# Fitting a minibinder to a charged, helical site on a VapC toxin

How can a protein grip a surface on which acids, bases and greasy side chains lie side by side? A binder must cover the nonpolar patches without stranding the neighboring charges away from water or a partner. The target here is a type II toxin-antitoxin system VapC family toxin from a candidate division WOR-3 bacterium, and the binder has 93 residues.

Target sequence: MATEPAPLLYIETSVFGFCFDEEPRNVLRRESALTLLRQMRLGILDGGTSPVTYHEFEGAAEPLRSRLLELLNDVRILPADDEEVERLAQVYLREGIVPSKFADDARHVAYATICGAGVLVSLNLRHLANEWTERKVAAVNQRERYGILHIRTPEEVLSYEG

Starting binder: EVEFYRSDDDNELYVKVSPGKNVVVAFSLDGDKDYMIRIFFLRLKGKLYVIVRLTDEDGDYEEVEFELDDDGDFTYAYIYIDEDGDLYVKLER

Backbone model:
Amino acid sequence: MATEPAPLLYIETSVFGFCFDEEPRNVLRRESALTLLRQMRLGILDGGTSPVTYHEFEGAAEPLRSRLLELLNDVRILPADDEEVERLAQVYLREGIVPSKFADDARHVAYATICGAGVLVSLNLRHLANEWTERKVAAVNQRERYGILHIRTPEEVLSYEG
Amino acid sequence: EVEFYRSDDDNELYVKVSPGKNVVVAFSLDGDKDYMIRIFFLRLKGKLYVIVRLTDEDGDYEEVEFELDDDGDFTYAYIYIDEDGDLYVKLER
């Protein structure tokens, strides 16, 4: 076990969505998401989410919306200054970190950064949980004088623990 | 032994896992793009998985995951691009 404390995790919308994904090809992603959230409930992992996630789930169709909102009842909201989050999100959009029509993705990255998370946990491989996006975020965060943010899937987070 | 497979109609990845101790994964590459590859192992609910993920500079990705049916203790990863531009990853004990 390393002597450094485990990083604070920021969990974005896709992770919660995969908890209910019944496609056979997604079984490992679903099980990893469920296990990660269970470990957070048990205090093994430390993390939370944000109002951005709640807003995205309010738009989902029933019965999925109700199930997602129940799942969120056990997950704390990490504190962050909403104005600072929105400002940084607009920087990310201007820099092309994510496509402009996916503004909520930029808000997740900004929120994770502002709330002081070490890791943004995502199953949005196309826009967020990939090395290219992570490098672009790192460059912007360094220039804007924010901390280092890693972007990982639930599987990758769980692989650290063995 | 290294074996590569392609879909006739698209760029889908095909994987062949050789019997015994080796896993071979092949990816079709677009010669105009840069790629990053990640290989990691995950033990979940008593099962061991290997995940190989390839991501291009546009955020498009291909991923293979498969459960190891025996001890999956691989020591080496060899990454090779053949003369046709196909990337393969060989995991070896």
């Amino acid at each position: 076990m390393a002597t450094e404390p485990a990083p604070l995790l920021y969990i974005e919308t896709s992770v919660f969505g995969f908890c209910f994904d019944e496609e056979p090809r997604n079984v490992l992603r679903r099980e990893s998401a469920l296990t990660l959230l269970r470990q957070m409930r048990l205090g093994i992992l430390d993390g939370g989410t944000s109002p951005v996630t709640y807003h995205e789930f309010e738009g989902a169709a029933e019965p999925l919306r109700s199930r997602l909102l129940e799942l969120l009842n056990d997950v704390r909201i990490l504190p962050a200054d909403d104005e600072e989050v929105e400002r940084l999100a607009q920087v990310y959009l201007r820099e092309g970190i994510v496509p402009s029509k996916f503004a909520d993705d930029a808000r997740h990255v900004a929120y994770a950064t502002i709330c002081g998370a070490g890791v943004l946990v995502s199953l949005n491989l196309r826009h967020l949980a990939n090395e290219w996006t992570e490098r672009k975020v790192a460059a912007v965060n360094q220039r804007e004088r924010y901390g280092i943010l890693h972007i990982r899937t639930p599987e990758e987070v769980l692989s650290y623990e063995g | 032994e290294v074996e590569f497979y392609r879909s006739d109609d698209d760029n889908e990845l095909y994987v062949k896992v050789s019997p015994g101790k080796n896993v071979v994964v092949a990816f079709s590459l677009d010669g105009d793009k840069d790629y990053m590859i990640r290989i990691f192992f995950l033990r979940l609910k008593g099962k061991l998985y290997v995940i190989v993920r390839l991501t291009d500079e546009d955020g498009d990705y291909e991923e293979v995951e498969f459960e190891l049916d025996d001890d999956g203790d691989f020591t080496y990863a060899y990454i090779y691009i053949d003369e046709d531009g196909d990337l393969y990853v060989k995991l070896e004990r």

All structures and binding effects described here are inferred by computation, not observed in experiments.

The starting binder lays its β-strands across a largely helical site, meeting target Leu28, Leu125 and Trp132 as well as Glu31, Glu131, Glu155 and Glu156. Every change is made in the binder, and each mutant is compared with the parent sequence, meaning the best design up to that point.

## 1. Position 41

Phe41Arg makes predicted binding much stronger. The phenylalanine on strand 3 only grazes target Ser159, whereas the arginine rests against target Tyr160 and forms a backbone-to-backbone hydrogen bond with it. That bond needs no particular side chain, so arginine may help by letting the target's tail settle alongside the strand. Binder Leu48 also reaches Tyr160, although some contact with target Asn130 and Trp132 is lost. This mutant becomes the parent sequence.

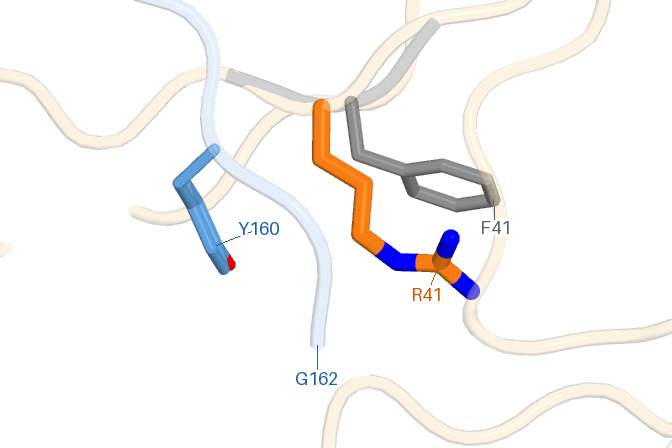
Phe41Arg near target Tyr160 and Gly162, with the old side chain gray, the new one orange and target residues blue. Only one of the repeated predictions is pictured each time, with dashes for its possible hydrogen bonds; some don't hold up in repeat predictions, and the text doesn't count them.

## 2. Positions 40 and 41

With Phe40Ser and Arg41Ile, predicted binding is much weaker. In the parent sequence, Phe40 lies across target Glu155, Glu156 and Ser159 while Arg41 holds target Tyr160. The mutant cannot be placed on the target with confidence, so its contacts are unknown. Losing the broad ring is a plausible cause, but so is losing the arginine. Neither change is kept.

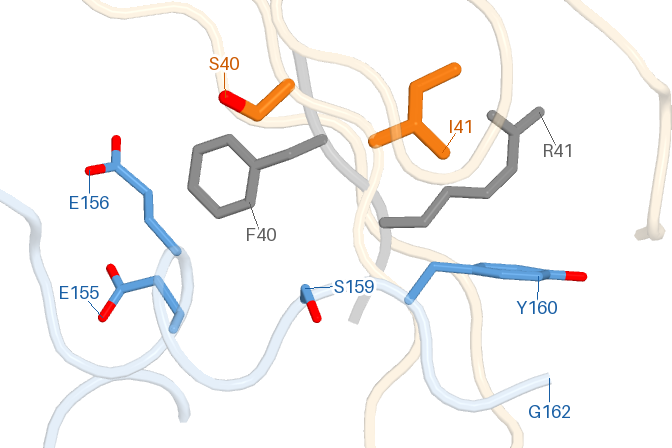
Phe40Ser and Arg41Ile with target Glu155, Glu156, Ser159 and Tyr160.

## 3. Positions 22 and 36

Asn22Met and Met36Phe together strengthen predicted binding. Loop residue 22 gives up a hydrogen bond to target Ser159 and packs against target Arg152 and Glu156 instead. On strand 3, Phe36 keeps the methionine's contacts with target Glu131 and Trp132 and adds Arg135. A flat ring plausibly suits the tryptophan and the carbon stems of its charged neighbors, though either change could supply the gain. Both are carried forward.

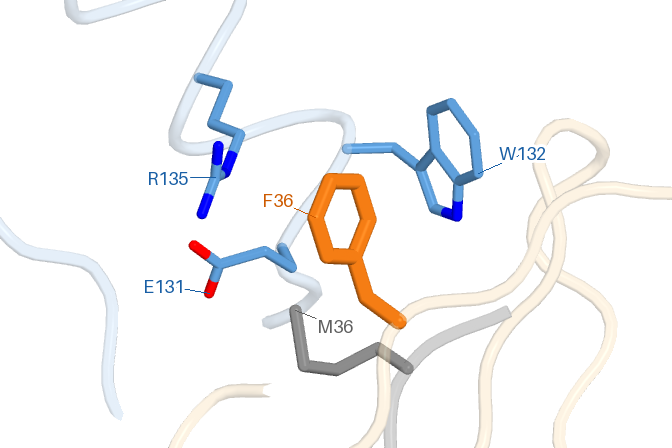
Met36Phe beside target Glu131, Trp132 and Arg135.

## 4. Positions 10, 34 and 45

Predicted binding is stronger again with Asp10Gly, Asp34Leu and Lys45His. Loop residue 10 has no lasting target contact in either form. Residue 34 still touches target Trp132, but now offers hydrocarbon in place of a carboxylate, probably a better match for an indole ring. In another loop, His45 replaces the lysine's salt bridge to target Glu31 with a hydrogen bond. The contributions cannot be separated, and all three enter the parent sequence.

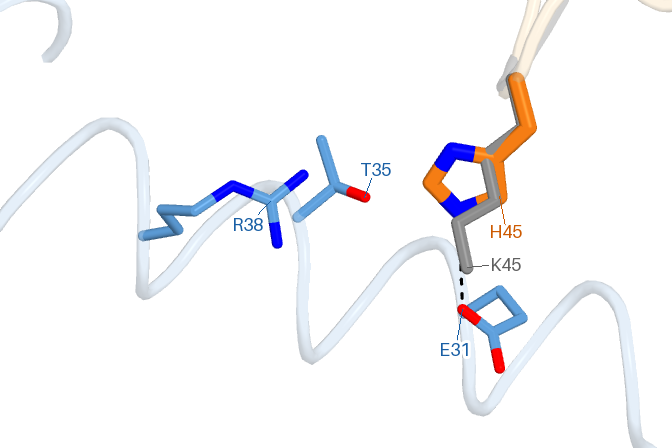
Lys45His with the target's Glu31, Thr35 and Arg38.

## 5. Positions 34, 44 and 53

Leu34Thr, Leu44Tyr and Arg53Thr give much weaker predicted binding. Thr34 still meets target Trp132. Tyr44 gains target Leu28 and a hydrogen bond to Glu31, but leaves Thr35, and binder His45 loses its hold on Glu31. On strand 4, Arg53 packs against target Leu125 and pairs with Glu156, while the short threonine reaches neither. That loss is a likely contributor, though not an isolated one. The parent sequence stands.

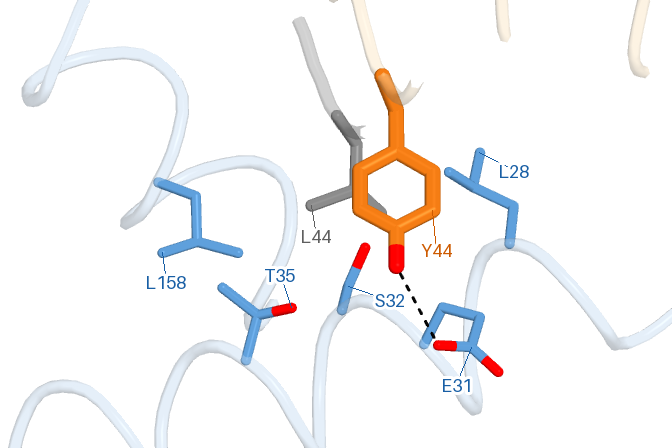
Leu44Tyr among target Leu28, Glu31, Thr35 and Leu158.

## 6. Positions 24, 36 and 49

Predicted binding weakens with Val24Phe, Phe36Met and Tyr49His. Val24 sits against target Glu131, which the larger phenylalanine only brushes. Met36 lacks the ring's contact with target Arg135, while His49 preserves contact with target Leu28. Binder Leu34 also slips off target Trp132, suggesting a looser fit around that residue. The mutant is discarded.

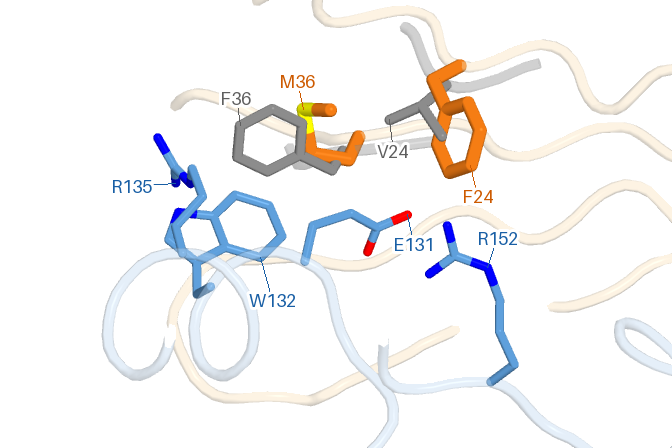
Phe36Met and Val24Phe near target Glu131, Trp132, Arg135 and Arg152.

## 7. Positions 13, 35 and 65

The combination of Leu13Ala, Tyr35Phe and Glu65Val makes predicted binding stronger. Residue 13 makes no steady target contact, and either ring at 35 only skims target Trp132. Glu65 on strand 5 packs against target Leu28, which valine scarcely reaches. Elsewhere, binder Arg38 gains target Asn130 and binder Leu42 loses Leu28. Removing a charge beside a leucine may help, but the contacts offer no clear explanation. All three changes are retained.

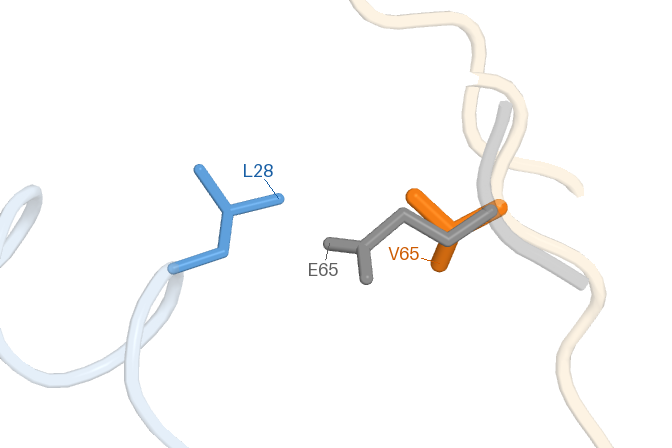
Glu65Val next to target Leu28.

## 8. Positions 8, 18 and 57

Asp8Glu, Ser18Pro and Glu57Pro, all in loops, weaken predicted binding. Residues 8 and 18 have no steady target contact before or after, and Pro57 touches target Trp132 as the glutamate does. However, binder Arg38 and Thr55 both lose target Asn130, and Arg38 loses its hydrogen bond to the backbone of target Ile151. Proline restricts backbone shape, so the effect may be indirect. None is adopted.

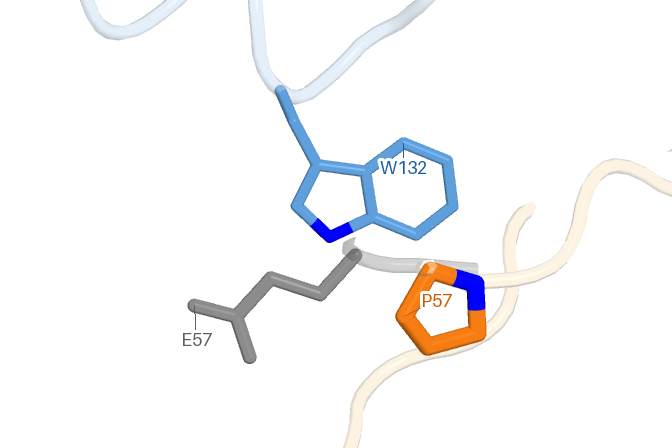
Glu57Pro beside target Trp132.

## 9. Position 36

Phe36Leu alone gives weaker predicted binding. Leucine touches the same target residues, Glu131, Trp132 and Arg135, so the difference presumably lies in how well it covers them. A branched side chain offers less flat surface than an aromatic ring. Phe36 stays.

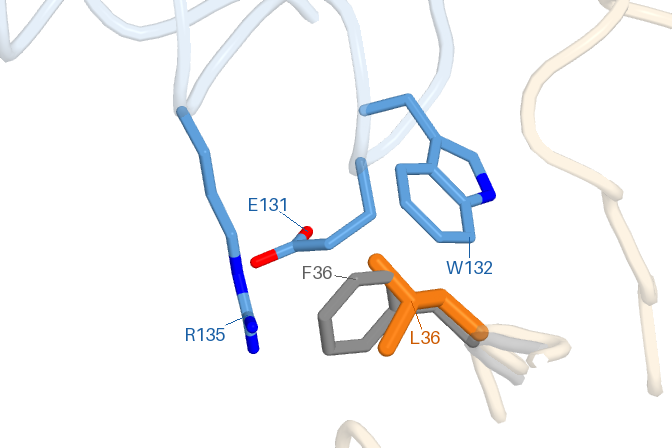
Phe36Leu against target Glu131, Trp132 and Arg135.

## 10. Position 75

Thr75Tyr leaves predicted binding essentially unchanged. This strand 6 position makes no steady target contact with either side chain, and the accompanying loss of contact between binder Arg38 and target Asn130 has no evident cost. The parent sequence keeps its threonine.

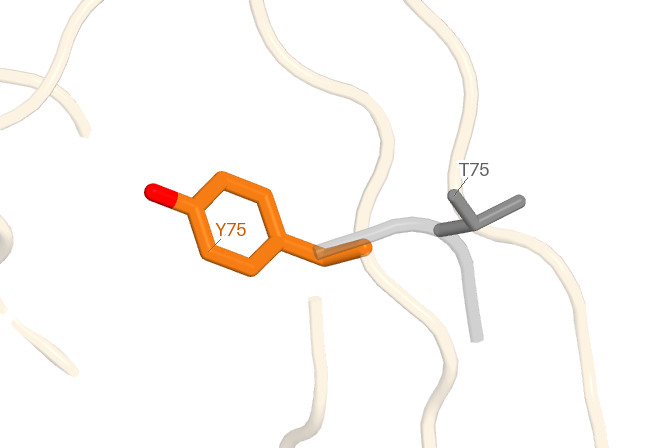
Thr75Tyr, with no target residue close enough to be drawn.

## 11. Position 57

On its own, Glu57Pro makes no appreciable difference to predicted binding. Both side chains rest on target Trp132, so this contact apparently needs no charge. The decline in mutant 8 therefore probably involves its other changes, alone or in combination with this one. Glu57 remains.

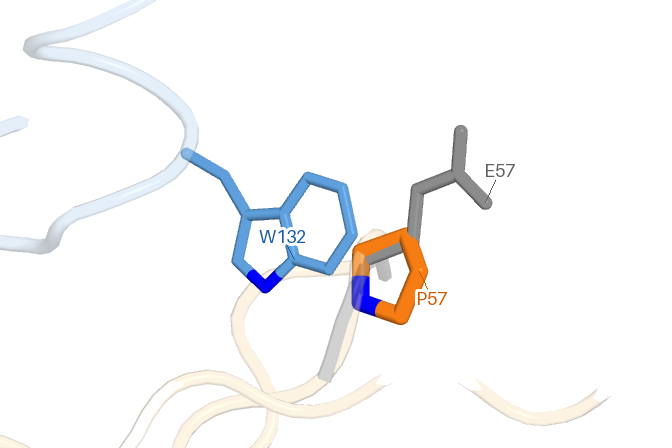
Glu57Pro alone, next to target Trp132.

## 12. Positions 22, 40 and 43

Predicted binding is far weaker with Met22Tyr, Phe40Met and Arg43Leu. Met22, which in the current parent sequence lies against target Glu156 and Tyr160, gives way to a tyrosine that packs against and hydrogen bonds to target Arg152. Met40 keeps target Glu155 and Glu156 but loses Ser159. Neither residue at 43 makes steady contact. Poorer coverage of the target's last helix may be responsible, and the mutant is set aside.

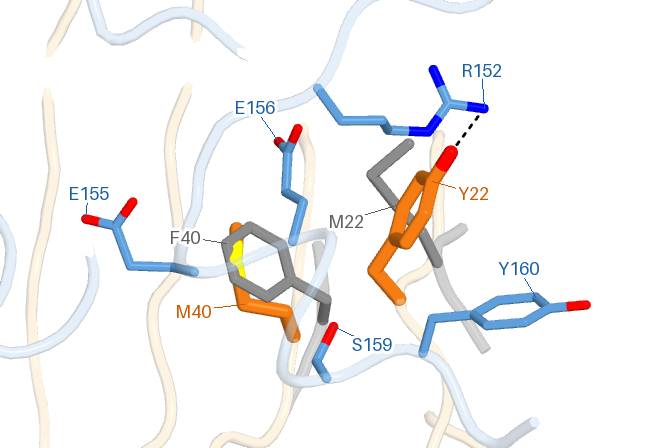
Phe40Met and Met22Tyr with target Arg152, Glu155, Glu156, Ser159 and Tyr160.

## 13. Position 55

Thr55Asn yields about the same predicted binding. On strand 4, asparagine preserves the packing against target Asn130 and the backbone hydrogen bond to target Trp132, though it no longer packs against the tryptophan. Another small polar residue seems to serve equally well, and the parent sequence is unaltered.

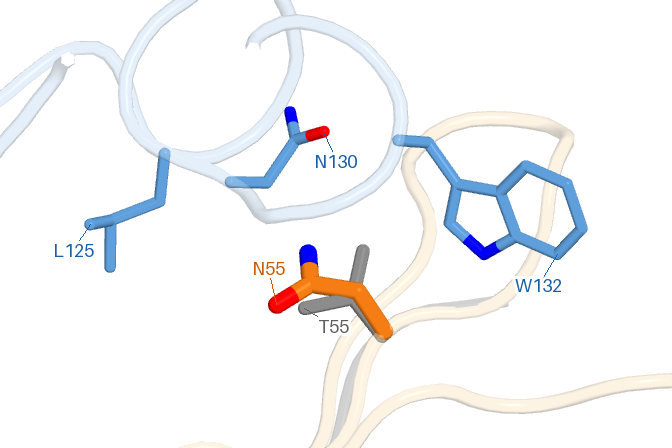
Thr55Asn near target Leu125, Asn130 and Trp132.

## 14. Positions 3, 55 and 57

Predicted binding also holds level when Glu3Asp, Thr55Asn and Glu57Pro are combined. Loop residue 3 forms no stable target contact either way. Asn55 keeps target Asn130 and Pro57 keeps target Trp132, but binder residues 55 and 56 both lose their backbone hydrogen bonds to the tryptophan. Those bonds appear dispensable here. The changes are not carried forward.

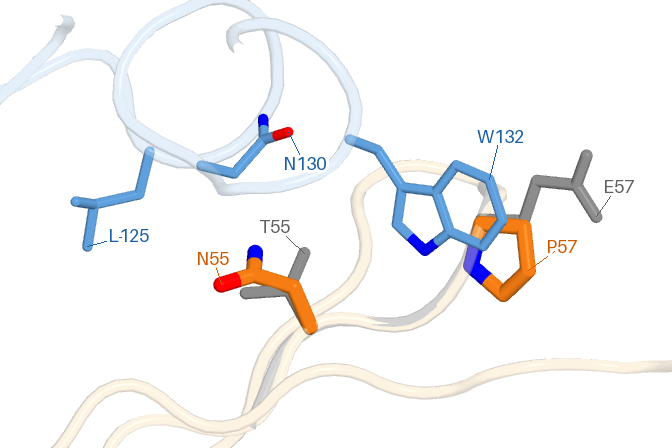
Thr55Asn and Glu57Pro with target Leu125, Asn130 and Trp132.

## 15. Positions 36, 40 and 42

Phe36Ile, Phe40Ile and Leu42Ile produce weaker predicted binding. Along strand 3, Ile36 loses target Arg135, Ile40 keeps the ring's partners, and Ile42 retains target Glu155 but loses Leu158. Binder Arg53 also loses its salt bridge to target Glu156. Isoleucine favors strands, but it branches close to the backbone and may reach this surface less well. The parent sequence is retained.

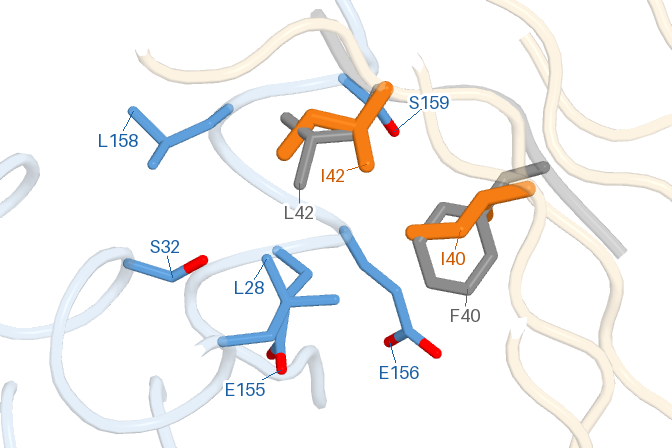
Leu42Ile and Phe40Ile near target Leu28, Glu155, Glu156, Leu158 and Ser159.

## 16. Positions 34, 38 and 42

With Leu34Val, Arg38Tyr and Leu42Ile, predicted binding becomes much weaker. Val34 still touches target Trp132, and Ile42 trades target Leu158 for Ser159. Arg38 on strand 3 forms salt bridges with target Glu131, Glu134 and Glu156 and a hydrogen bond to the backbone of Ile151. Tyrosine packs against and hydrogen bonds to Glu156 alone. Leaving this acidic cluster without its countercharge is the likeliest cause, although the other changes may contribute. None is kept.

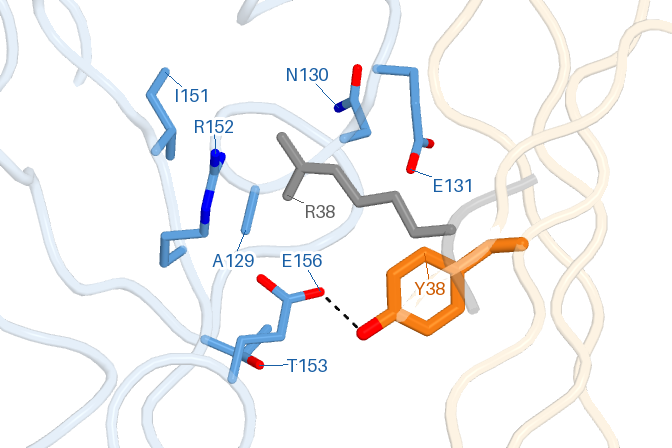
Arg38Tyr among target Asn130, Glu131, Ile151, Arg152 and Glu156.

## 17. Positions 20 and 22

Gly20Met and Met22Arg weaken predicted binding. Loop residue 20 touches the target only lightly in either form. Arg22 gives up the methionine's packing on target Glu156 and Tyr160 for salt bridges to Glu131 and Glu156, but comes close to the like charge of target Arg152. Binder Arg38 already serves those glutamates, so another cation may add little. Losing glycine's flexibility could also matter. The parent sequence stays.

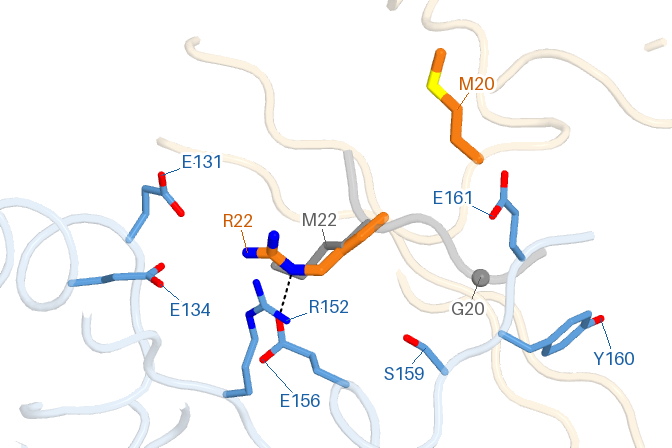
Met22Arg and Gly20Met near target Glu131, Arg152, Glu156, Ser159 and Tyr160.

## 18. Position 55

For Thr55Leu, predicted binding is weaker. Leucine keeps target Asn130 and gains Leu125, but loses Trp132, while binder Arg53 loses its own contact with Leu125. The backbone hydrogen bonds to Trp132 also disappear, but mutant 14 tolerates that. Since threonine and asparagine both suit this position, leucine's nonpolar bulk more probably disturbs the local fit. Thr55 is kept.

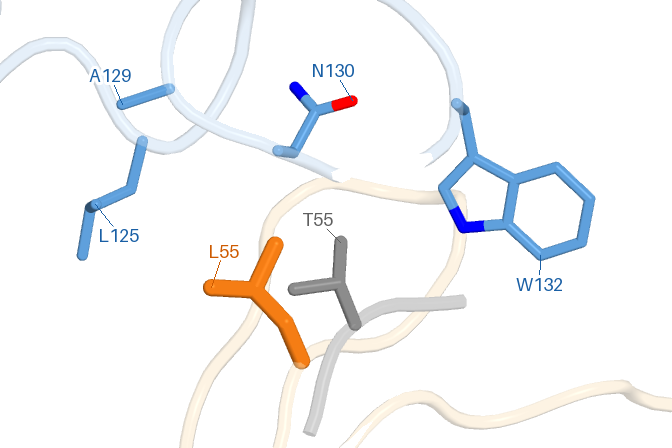
Thr55Leu with target Leu125, Ala129, Asn130 and Trp132.

## The final design

Mutant 7 is the best design overall, with a confidently modelled interface and much stronger predicted binding than the start. It carries Asp10Gly, Leu13Ala, Asn22Met, Asp34Leu, Tyr35Phe, Met36Phe, Phe41Arg, Lys45His and Glu65Val.

Final binder: EVEFYRSDDGNEAYVKVSPGKMVVVAFSLDGDKLFFIRIFRLRLHGKLYVIVRLTDEDGDYEEVVFELDDDGDFTYAYIYIDEDGDLYVKLER

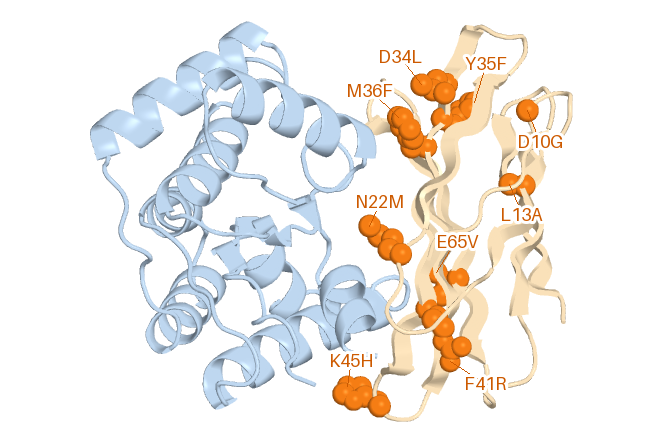
The final complex, with the target pale blue, the binder pale orange and side chains that differ from the start as orange spheres.

## What this target asks of a binder

The predictions favor a strand surface that combines nonpolar coverage with well-placed arginines. Target Trp132 and its neighbors prefer phenylalanine at binder position 36, with Leu34 alongside. Binder Met22, Phe40 and Leu42 cover the target's last helix, Tyr49 and Ile51 cover target Leu28, and Leu44 and His45 meet target Glu31. Binder Arg38 answers the target's acidic cluster, while Arg53 spans Leu125 and Glu156. Most of these preferences are inferred from contacts and combined changes.

Single changes support phenylalanine at 36, a small polar residue at 55 and arginine at 41, although Arg41 is not among the final model's steady contacts. Positions 57 and 75 tolerate the alternatives tried.

The predictions argue against leucine at 36 or 55 and, less directly, against removing Arg38 or Arg53, replacing the ring at 40, or setting another positive charge beside target Arg152.